# Editing a minibinder against the Hydrogenophilus protein HPTL_0758

The surface that the binder covered on its target, the UPF0102 protein HPTL_0758 from Hydrogenophilus, spanned a helical stretch, a loop, a short strand and the C-terminal tail. It mixed nonpolar patches with positively charged arginines. Every structure and binding outcome here was computed, and none was measured experimentally.

Target sequence: MPLSDSRTSATRLSSDSRTTGAHFENRAAQWCYDRGWTVIARNVRCRRGEIDIIALDGATLVFIEVRHRRSARYGSAVESVTPTKQQRLTAAIRYWLNGREGRQHAHRAMRCDLLAFTGTLETPEWIPNAFAPSPW

Starting binder, 93 residues: MSREEKLEELEEILRLLEEVYNKNKPPKPWQMIFLYDRAVRALEIIAELEKRLPEELREFRREAREARKYDISRFMRFLERIIEKIRKILRRR

The predicted pose of the binder on its target:
Amino acid sequence: MPLSDSRTSATRLSSDSRTTGAHFENRAAQWCYDRGWTVIARNVRCRRGEIDIIALDGATLVFIEVRHRRSARYGSAVESVTPTKQQRLTAAIRYWLNGREGRQHAHRAMRCDLLAFTGTLETPEWIPNAFAPSPW
Amino acid sequence: MSREEKLEELEEILRLLEEVYNKNKPPKPWQMIFLYDRAVRALEIIAELEKRLPEELREFRREAREARKYDISRFMRFLERIIEKIRKILRRR
Repeated sequence: MPLSDSRTSATRLSSDSRTTGAHFENRAAQWCYDRGWTVIARNVRCRRGEIDIIALDGATLVFIEVRHRRSARYGSAVESVTPTKQQRLTAAIRYWLNGREGRQHAHRAMRCDLLAFTGTLETPEWIPNAFAPSPW
Repeated sequence: MSREEKLEELEEILRLLEEVYNKNKPPKPWQMIFLYDRAVRALEIIAELEKRLPEELREFRREAREARKYDISRFMRFLERIIEKIRKILRRR
């Protein structure tokens, strides 16, 4: 983690972290950067769903869902992977891949991961391949 | 879209489908979904060019309604049929 300076400047970071979701999405993007991944898109939305982060892990295209729970007593993030959430994520991924930006990456291997933050912990639980596409 | 633009998009789709088809490896599930979407887009373009609905698009829509699963052999045969249909259209130019 580039601590520097990860820009903990109270002025700028405070103004950009107005909601809990935006805060954890920023933390997830930084986590990707710290691992050497390249973040290529964030907050992709269509009528049927959304994708929080799209990144490159080397040659692999990774779609990332970011979740936050206040504590482990509210269940694990993995336990909340439901068919409806898979359908929504699948729709957003298909939307992005079929657009101009996503088609540039169509040749890549692809996966969909979960980054789950619990409480105030800075390091998320990373679950690679947490989501498969919905059936047709 | 002009006729020329439609043919250019078909060429792009053909190159993509051929690249994956010729790798001699089955595509992974997320890639299969994307390739299927590109194949359907090609059939839609062909329908516009020929002013009729290709039989493959009708078959795809029926399969989607029945929620059929990832049968890799069936998918690869579908891709092959689409590739051949695109090649036929492009050879007319």

The binder initially relied on helix 2. Its W30 lay among target T90, I93, M110, R111, C112, A132 and P133 and hydrogen-bonded to the backbone of target F131, while binder P29, I33, F34 and D37 covered the surroundings. Each variant below carried edits to the template, meaning the best binder found up to that point.

## 1. L16W and M32F

Predicted engagement of the target by the L16W, M32F variant waned. L16 in helix 1 had only grazed target A106, and M32 in helix 2 had grazed target W136. With both edits, the binder could not be placed reliably. The aromatic rings may have been too bulky, but neither was tested alone.

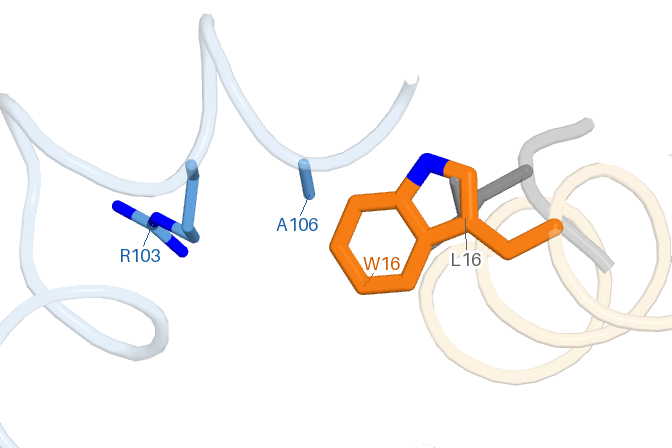
L16W near target R103 and A106, with the old side chain gray, the new one orange and target residues blue. In every panel, a dashed line is a polar contact in that particular model; the description keeps to bonds found in a majority of the models.

## 2. I33Y and F34I

The I33Y, F34I variant was dropped, as it was predicted to bind worse. In helix 2, I33 had rested against target R94, P133 and W136, and F34 against target L97, R103 and A106. No dependable binding geometry remained. Enlarging one side chain while shrinking its neighbour plausibly spoiled the fit of this helix face.

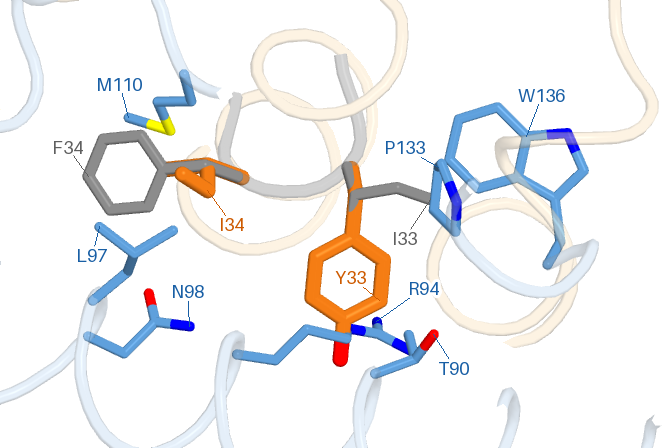
I33Y and F34I laid onto the earlier pose, with target R94, L97, P133 and W136.

## 3. D37Y

The binder with D37Y was a weaker predicted hit than the template. D37 in helix 2 had formed a salt bridge with target R94 and a hydrogen bond with target N98. Tyrosine lacks the negative charge needed for that bridge, which may explain why the variant's placement became uncertain.

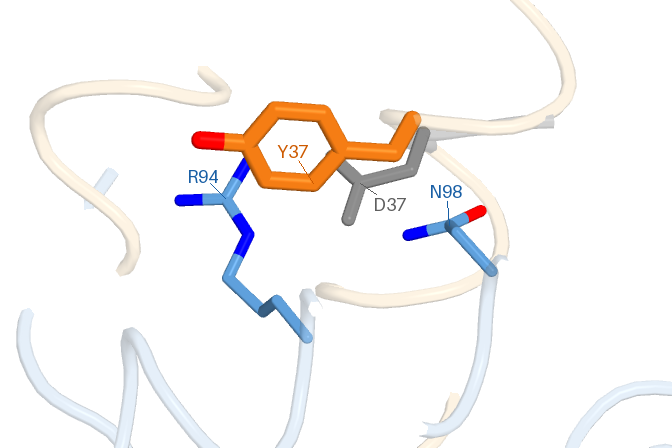
D37Y laid onto the earlier pose, beside target R94 and N98.

## 4. F34L

As a result of F34L, predicted affinity decreased. The phenylalanine ring had fitted among target L97, R103 and A106, whereas leucine gave no trustworthy complex. Both side chains are hydrophobic, so this single edit suggested that the ring's size or flat shape also mattered.

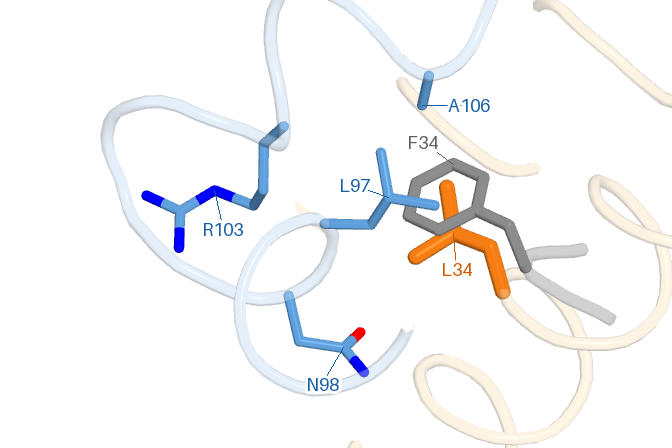
F34L among target L97, N98, R103 and A106.

## 5. D37N and R38A

Under the D37N, R38A variant, interaction with the target was predicted to be disfavoured. Alanine removed a helix 2 positive charge close to target R103, which in principle relieves repulsion. Asparagine, however, removed the charge that had paired with target R94. The binder found no clear position, so the lost bridge perhaps outweighed any relief.

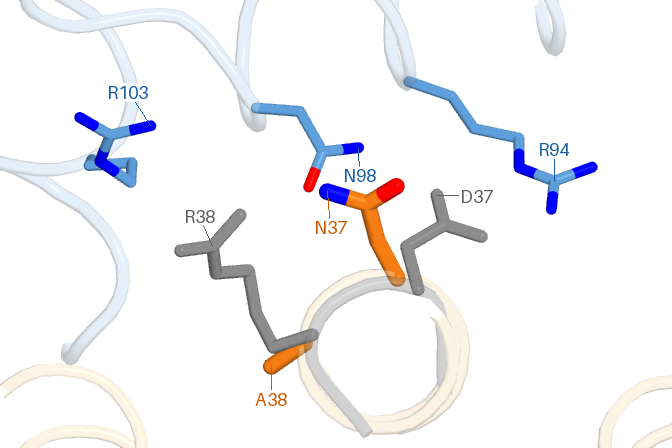
D37N and R38A laid onto the earlier pose, with target R94, N98 and R103.

## 6. E19R

Modelled engagement by the E19R variant weakened. E19, in a binder loop, had only brushed target H107, and the arginine variant could not be docked with confidence. So slight a contact explained little, although adding positive charge near an arginine-rich surface may have been costly.

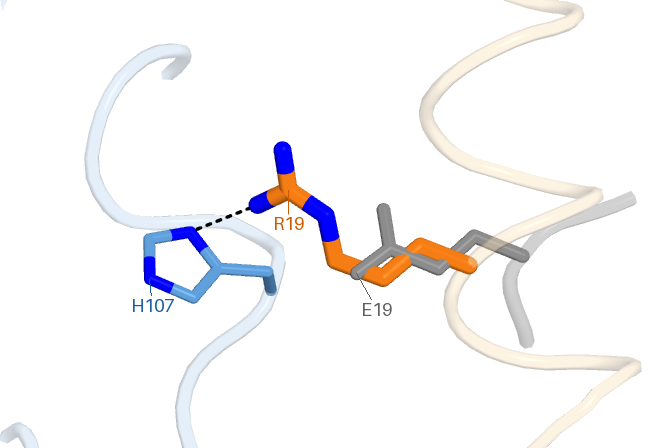
E19R beside target H107.

## 7. F34Y and Y36Q

The F34Y, Y36Q variant was discarded for poorer predicted binding. One edit added a hydroxyl to the ring lying against target L97, R103 and A106, and the other removed a helix 2 ring that had skimmed target W136. The resulting complex was uncertain. Burying a hydroxyl without a partner is costly, but either edit could have been responsible.

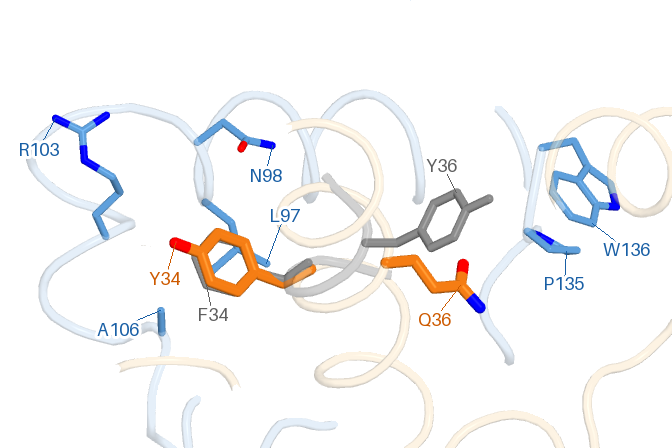
F34Y and Y36Q with target L97, R103, A106 and W136.

## 8. M32T and A64E

The binder with M32T and A64E was computed to be a weaker hit than the template. M32 and the helix 3 residue A64 had both lain at the fringe of target W136, and the variant had no reliable placement. More polar side chains may have made poor neighbours for that tryptophan.

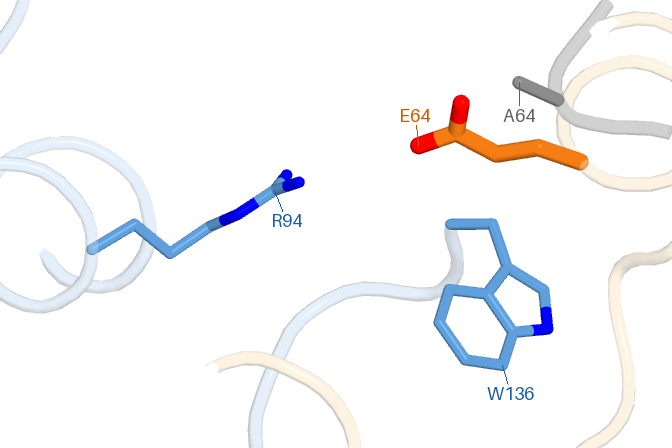
A64E laid onto the earlier pose, with target R94 and W136.

## 9. L16N

As a result of L16N, predicted affinity increased greatly, and this variant replaced the starting design as the template. Leucine had grazed target A106, and asparagine merely grazed target R103, so the residue's own contacts did not explain the gain.

In the new template, binder E12 formed a salt bridge with target R103, and binder M32, Y36, R68 and F75 gathered around target W136. The smaller, polar residue may have let the whole binder settle differently.

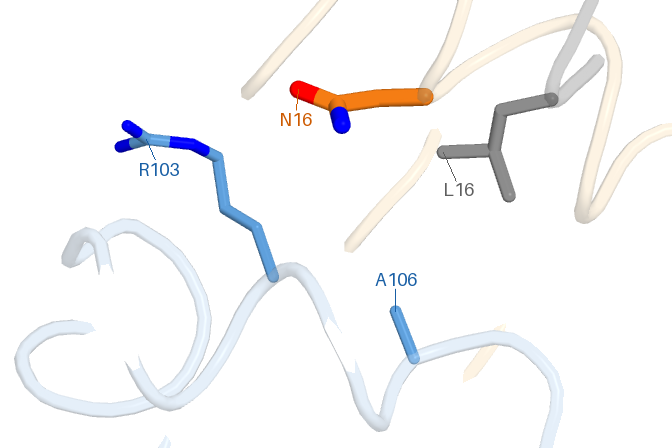
L16N near target R103 and A106.

## 10. Y36M

Under the Y36M variant, the modelled interaction was essentially unaffected, and the template was retained. Methionine made only glancing contact with target W136, where tyrosine had rested, and binder R68 also lost its packing there. New hydrogen bonds from binder N24 and Q31 to the backbone of target H107 and R108, respectively, may have compensated.

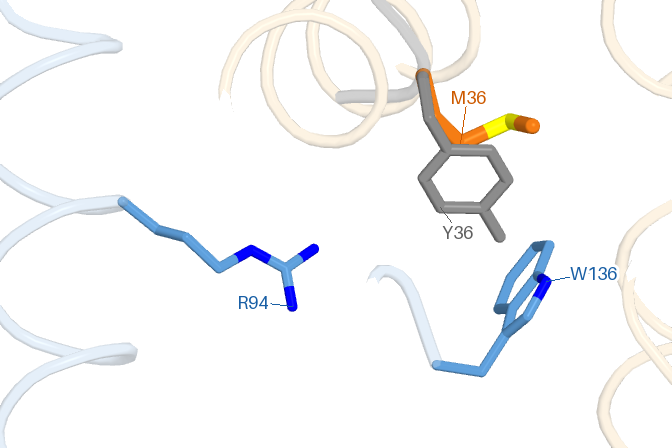
Y36M with target R94 and W136.

## 11. F34I

Predicted engagement by the F34I variant waned. Isoleucine still reached target L97 and A106 but no longer target R103, and binder V20 came away from target A106. As with leucine earlier, a branched aliphatic side chain apparently could not cover the patch that the ring had spanned.

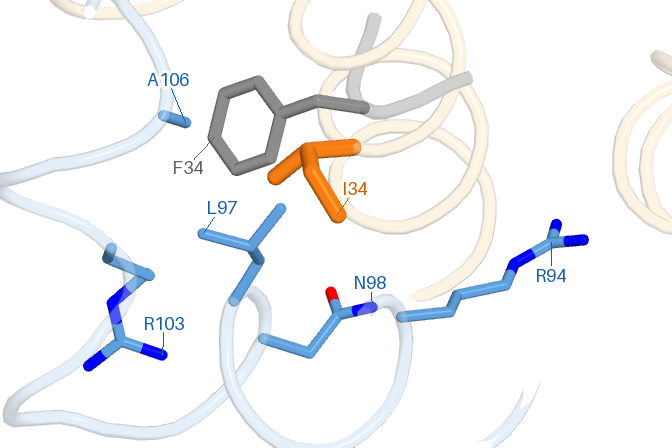
F34I among target R94, L97, N98, R103 and A106.

## 12. N16V and F75M

The N16V, F75M variant was dropped, with worse binding predicted. N16 had brushed target R103, and F75 in helix 4 had leaned on target W136. Neither replacement kept a consistent contact. Binder M32 and R68 also left that tryptophan, and gains such as binder P29 meeting target P133 apparently fell short of compensating.

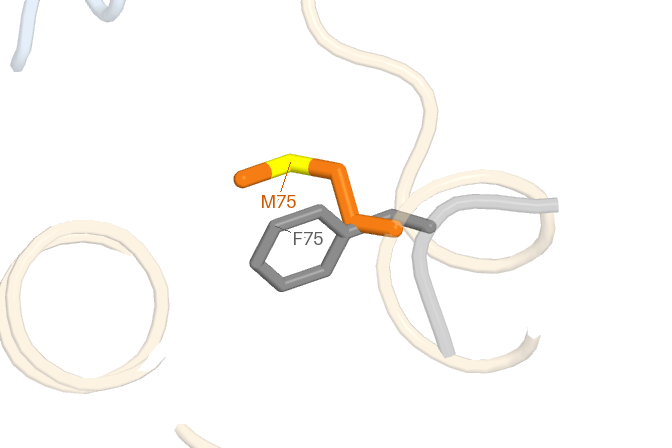
F75M, with the old binder laid onto the new pose and no target residue close enough to draw.

## 13. E12H and D37K

The binder with E12H and D37K was a far weaker predicted hit than the template. E12 in helix 1 had paired with target R103, and D37 with target R94 and N98. Removing both acids and placing a lysine where one had faced an arginine probably turned attraction into repulsion, and no credible complex emerged.

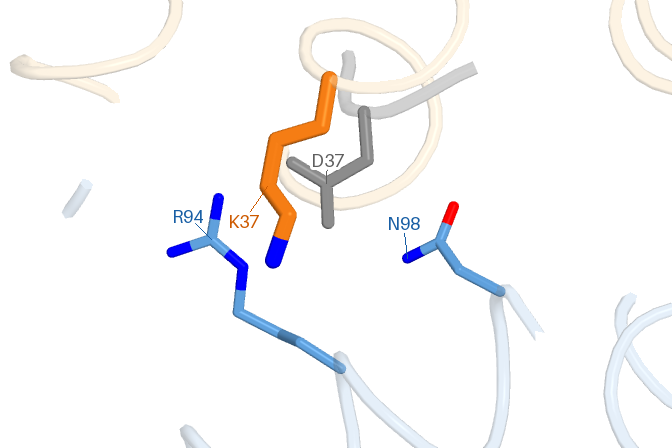
D37K laid onto the earlier pose, beside target R94 and N98.

## 14. K28T and I33L

As a result of K28T and I33L, computed affinity increased, and both edits joined L16N in the template. K28, in the loop before helix 2, had made no lasting contact. Threonine nestled against target A109 and hydrogen-bonded to the backbone of target M110, a role suited to its short, hydroxyl-bearing side chain.

L33 kept the contact with target R94 and added target W136, while binder E19 and K23 replaced V20 and Q31 at target H107. Either edit, or both, could have brought the gain.

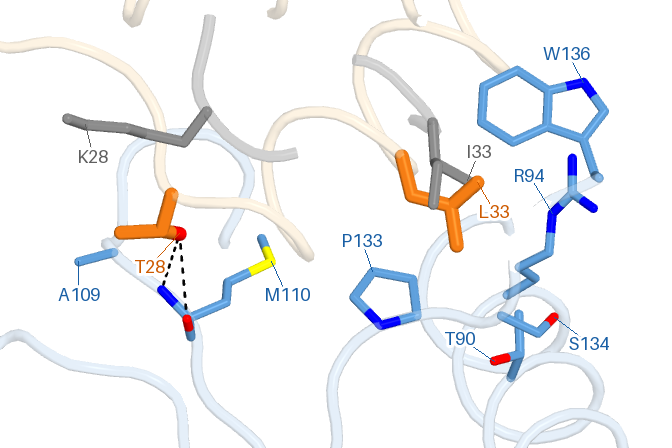
K28T and I33L with target R94, A109, M110, P133 and W136.

## 15. Y36A and R68E

Under the Y36A, R68E variant, the predicted interaction was disfavoured. Y36 and the helix 3 residue R68 had both pressed against target W136. Alanine scarcely reached it, and glutamate only skimmed target P135. Although binder M32 gained contact with the tryptophan, losing two large neighbours probably left it less well covered.

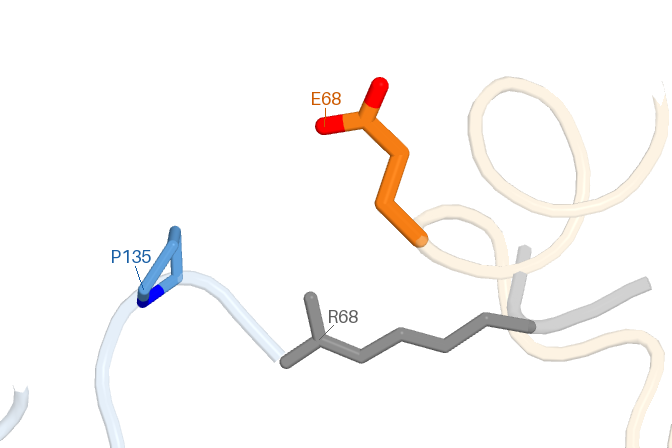
R68E near target P135, with the old binder laid onto the new pose.

## 16. L35K and F60L

Predicted engagement by the L35K, F60L variant intensified, and it became the template. Neither position 35 in helix 2 nor position 60 in helix 3 had a persistent target contact, before or after.

Elsewhere, binder Y21 gained a backbone-to-backbone hydrogen bond with target H107 and contact with target R108. Binder E19 reached target A106, while binder K23 lost its bond to target H107. The edits may have acted indirectly, by adjusting how the binder presented this loop.

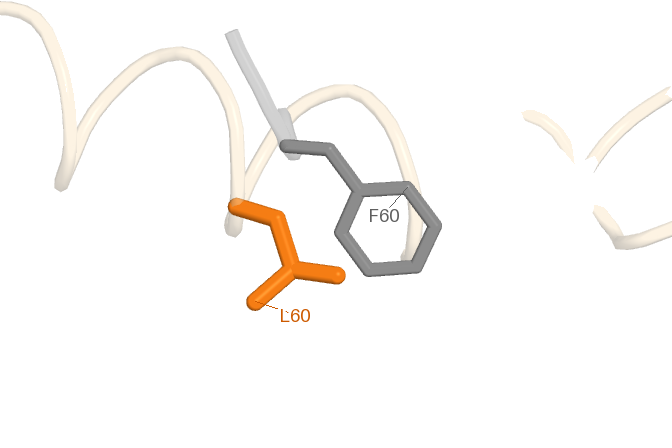
F60L, with no target residue close enough to draw.

## 17. R81K and I82V

The R81K, I82V variant was set aside for worse predicted binding. Neither helix 4 position held on to the target in either form, yet binder Q31 lost its hydrogen bond to target A106, and binder F34 its contact with target N98. Even these conservative edits may have shifted the binder's internal packing.

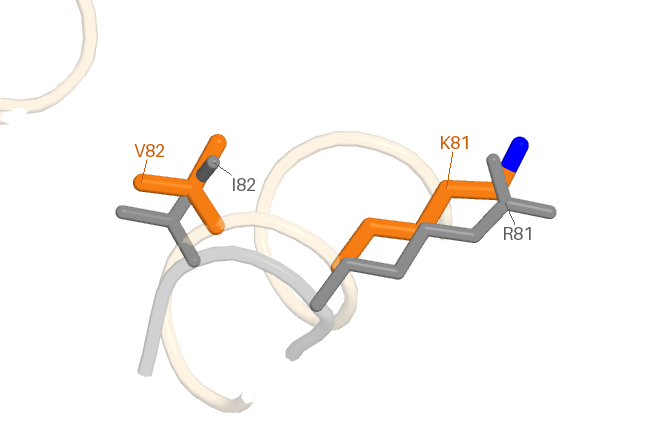
R81K and I82V, with no target residue near enough to show.

## 18. E19D and K51P

The binder with E19D and K51P was a weaker modelled hit than the template. E19 had lain against target A106 and H107, and aspartate, one carbon shorter, held neither. The backbone bond between binder Y21 and target H107 also disappeared. Loop position 51 had no stable target contact either way, though proline's rigidity could have contributed.

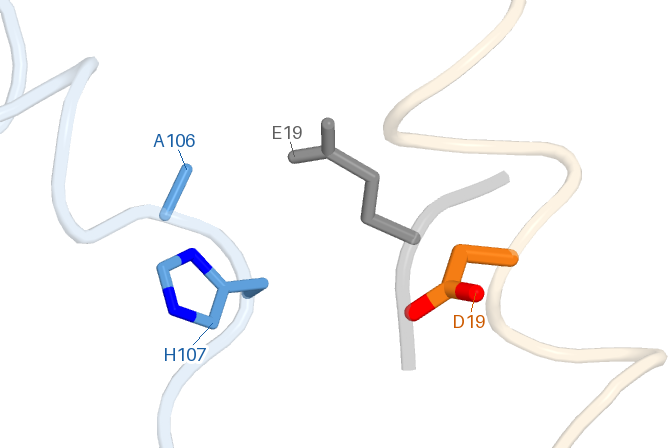
E19D beside target A106 and H107.

## 19. Q31A and Y36F

As a result of Q31A and Y36F, predicted affinity decreased. Q31 in helix 2 had hydrogen-bonded to the backbone of target A106 and R108, and alanine kept only its contact with target M110. F36 still met target W136. The missing amide was a plausible cause, but it was not isolated, and helix 1 contacts also rearranged.

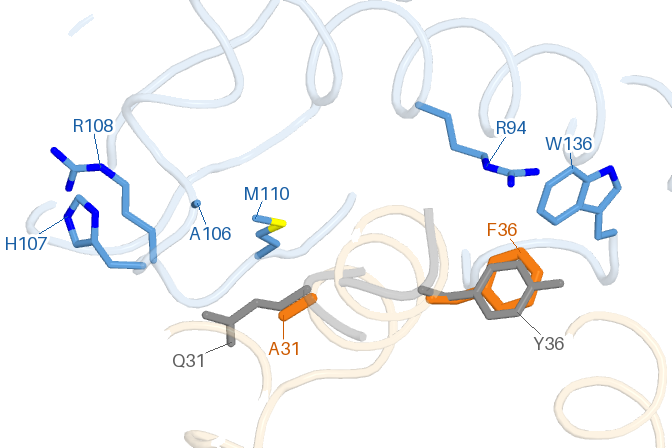
Q31A and Y36F with target A106, R108, M110 and W136.

## The best design and what the target wants

The best design was variant 16, which carried L16N, K28T, I33L, L35K and F60L and was predicted to bind far better than the start.

Final binder: MSREEKLEELEEILRNLEEVYNKNKPPTPWQMLFKYDRAVRALEIIAELEKRLPEELRELRREAREARKYDISRFMRFLERIIEKIRKILRRR

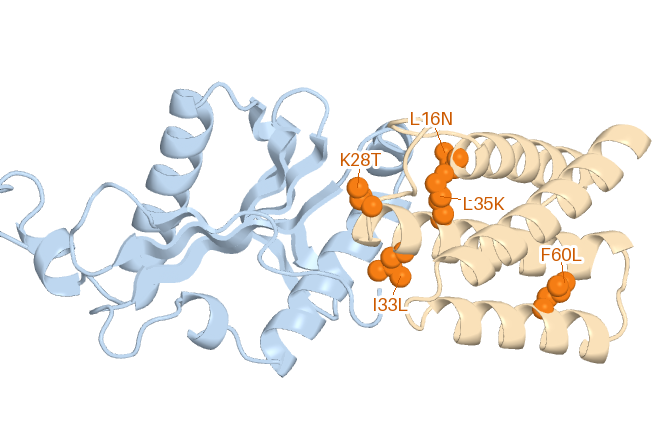
The final complex, with the target pale blue, the binder pale orange and side chains that differ from the start as orange spheres.

The predictions favoured an interface built on binder helix 2. W30, which was never edited, sat between the target's helix, strand and tail. Position 34 did best as phenylalanine against target L97, R103 and A106, and position 37 as aspartate facing target R94 and N98. Leucine suited position 33, and another acid, E12 in helix 1, paired with target R103.

Around that centre, the predictions favoured hydrogen bonds to the target's backbone from binder T28, Q31 and the main chain of Y21, along with glutamate's reach at position 19. Large side chains at binder positions 32, 36, 68 and 75 covered target W136, with methionine tolerated at 36. Asparagine at position 16 gave the only gain traced to a single edit, and many other preferences rested on paired edits.

The changes to avoid, by these predictions, were replacing the ring of binder F34 with an aliphatic side chain, removing or reversing the acids facing the target, and stripping the cover from target W136. Edits away from the interface accompanied both gains and losses, so they could not be assumed harmless.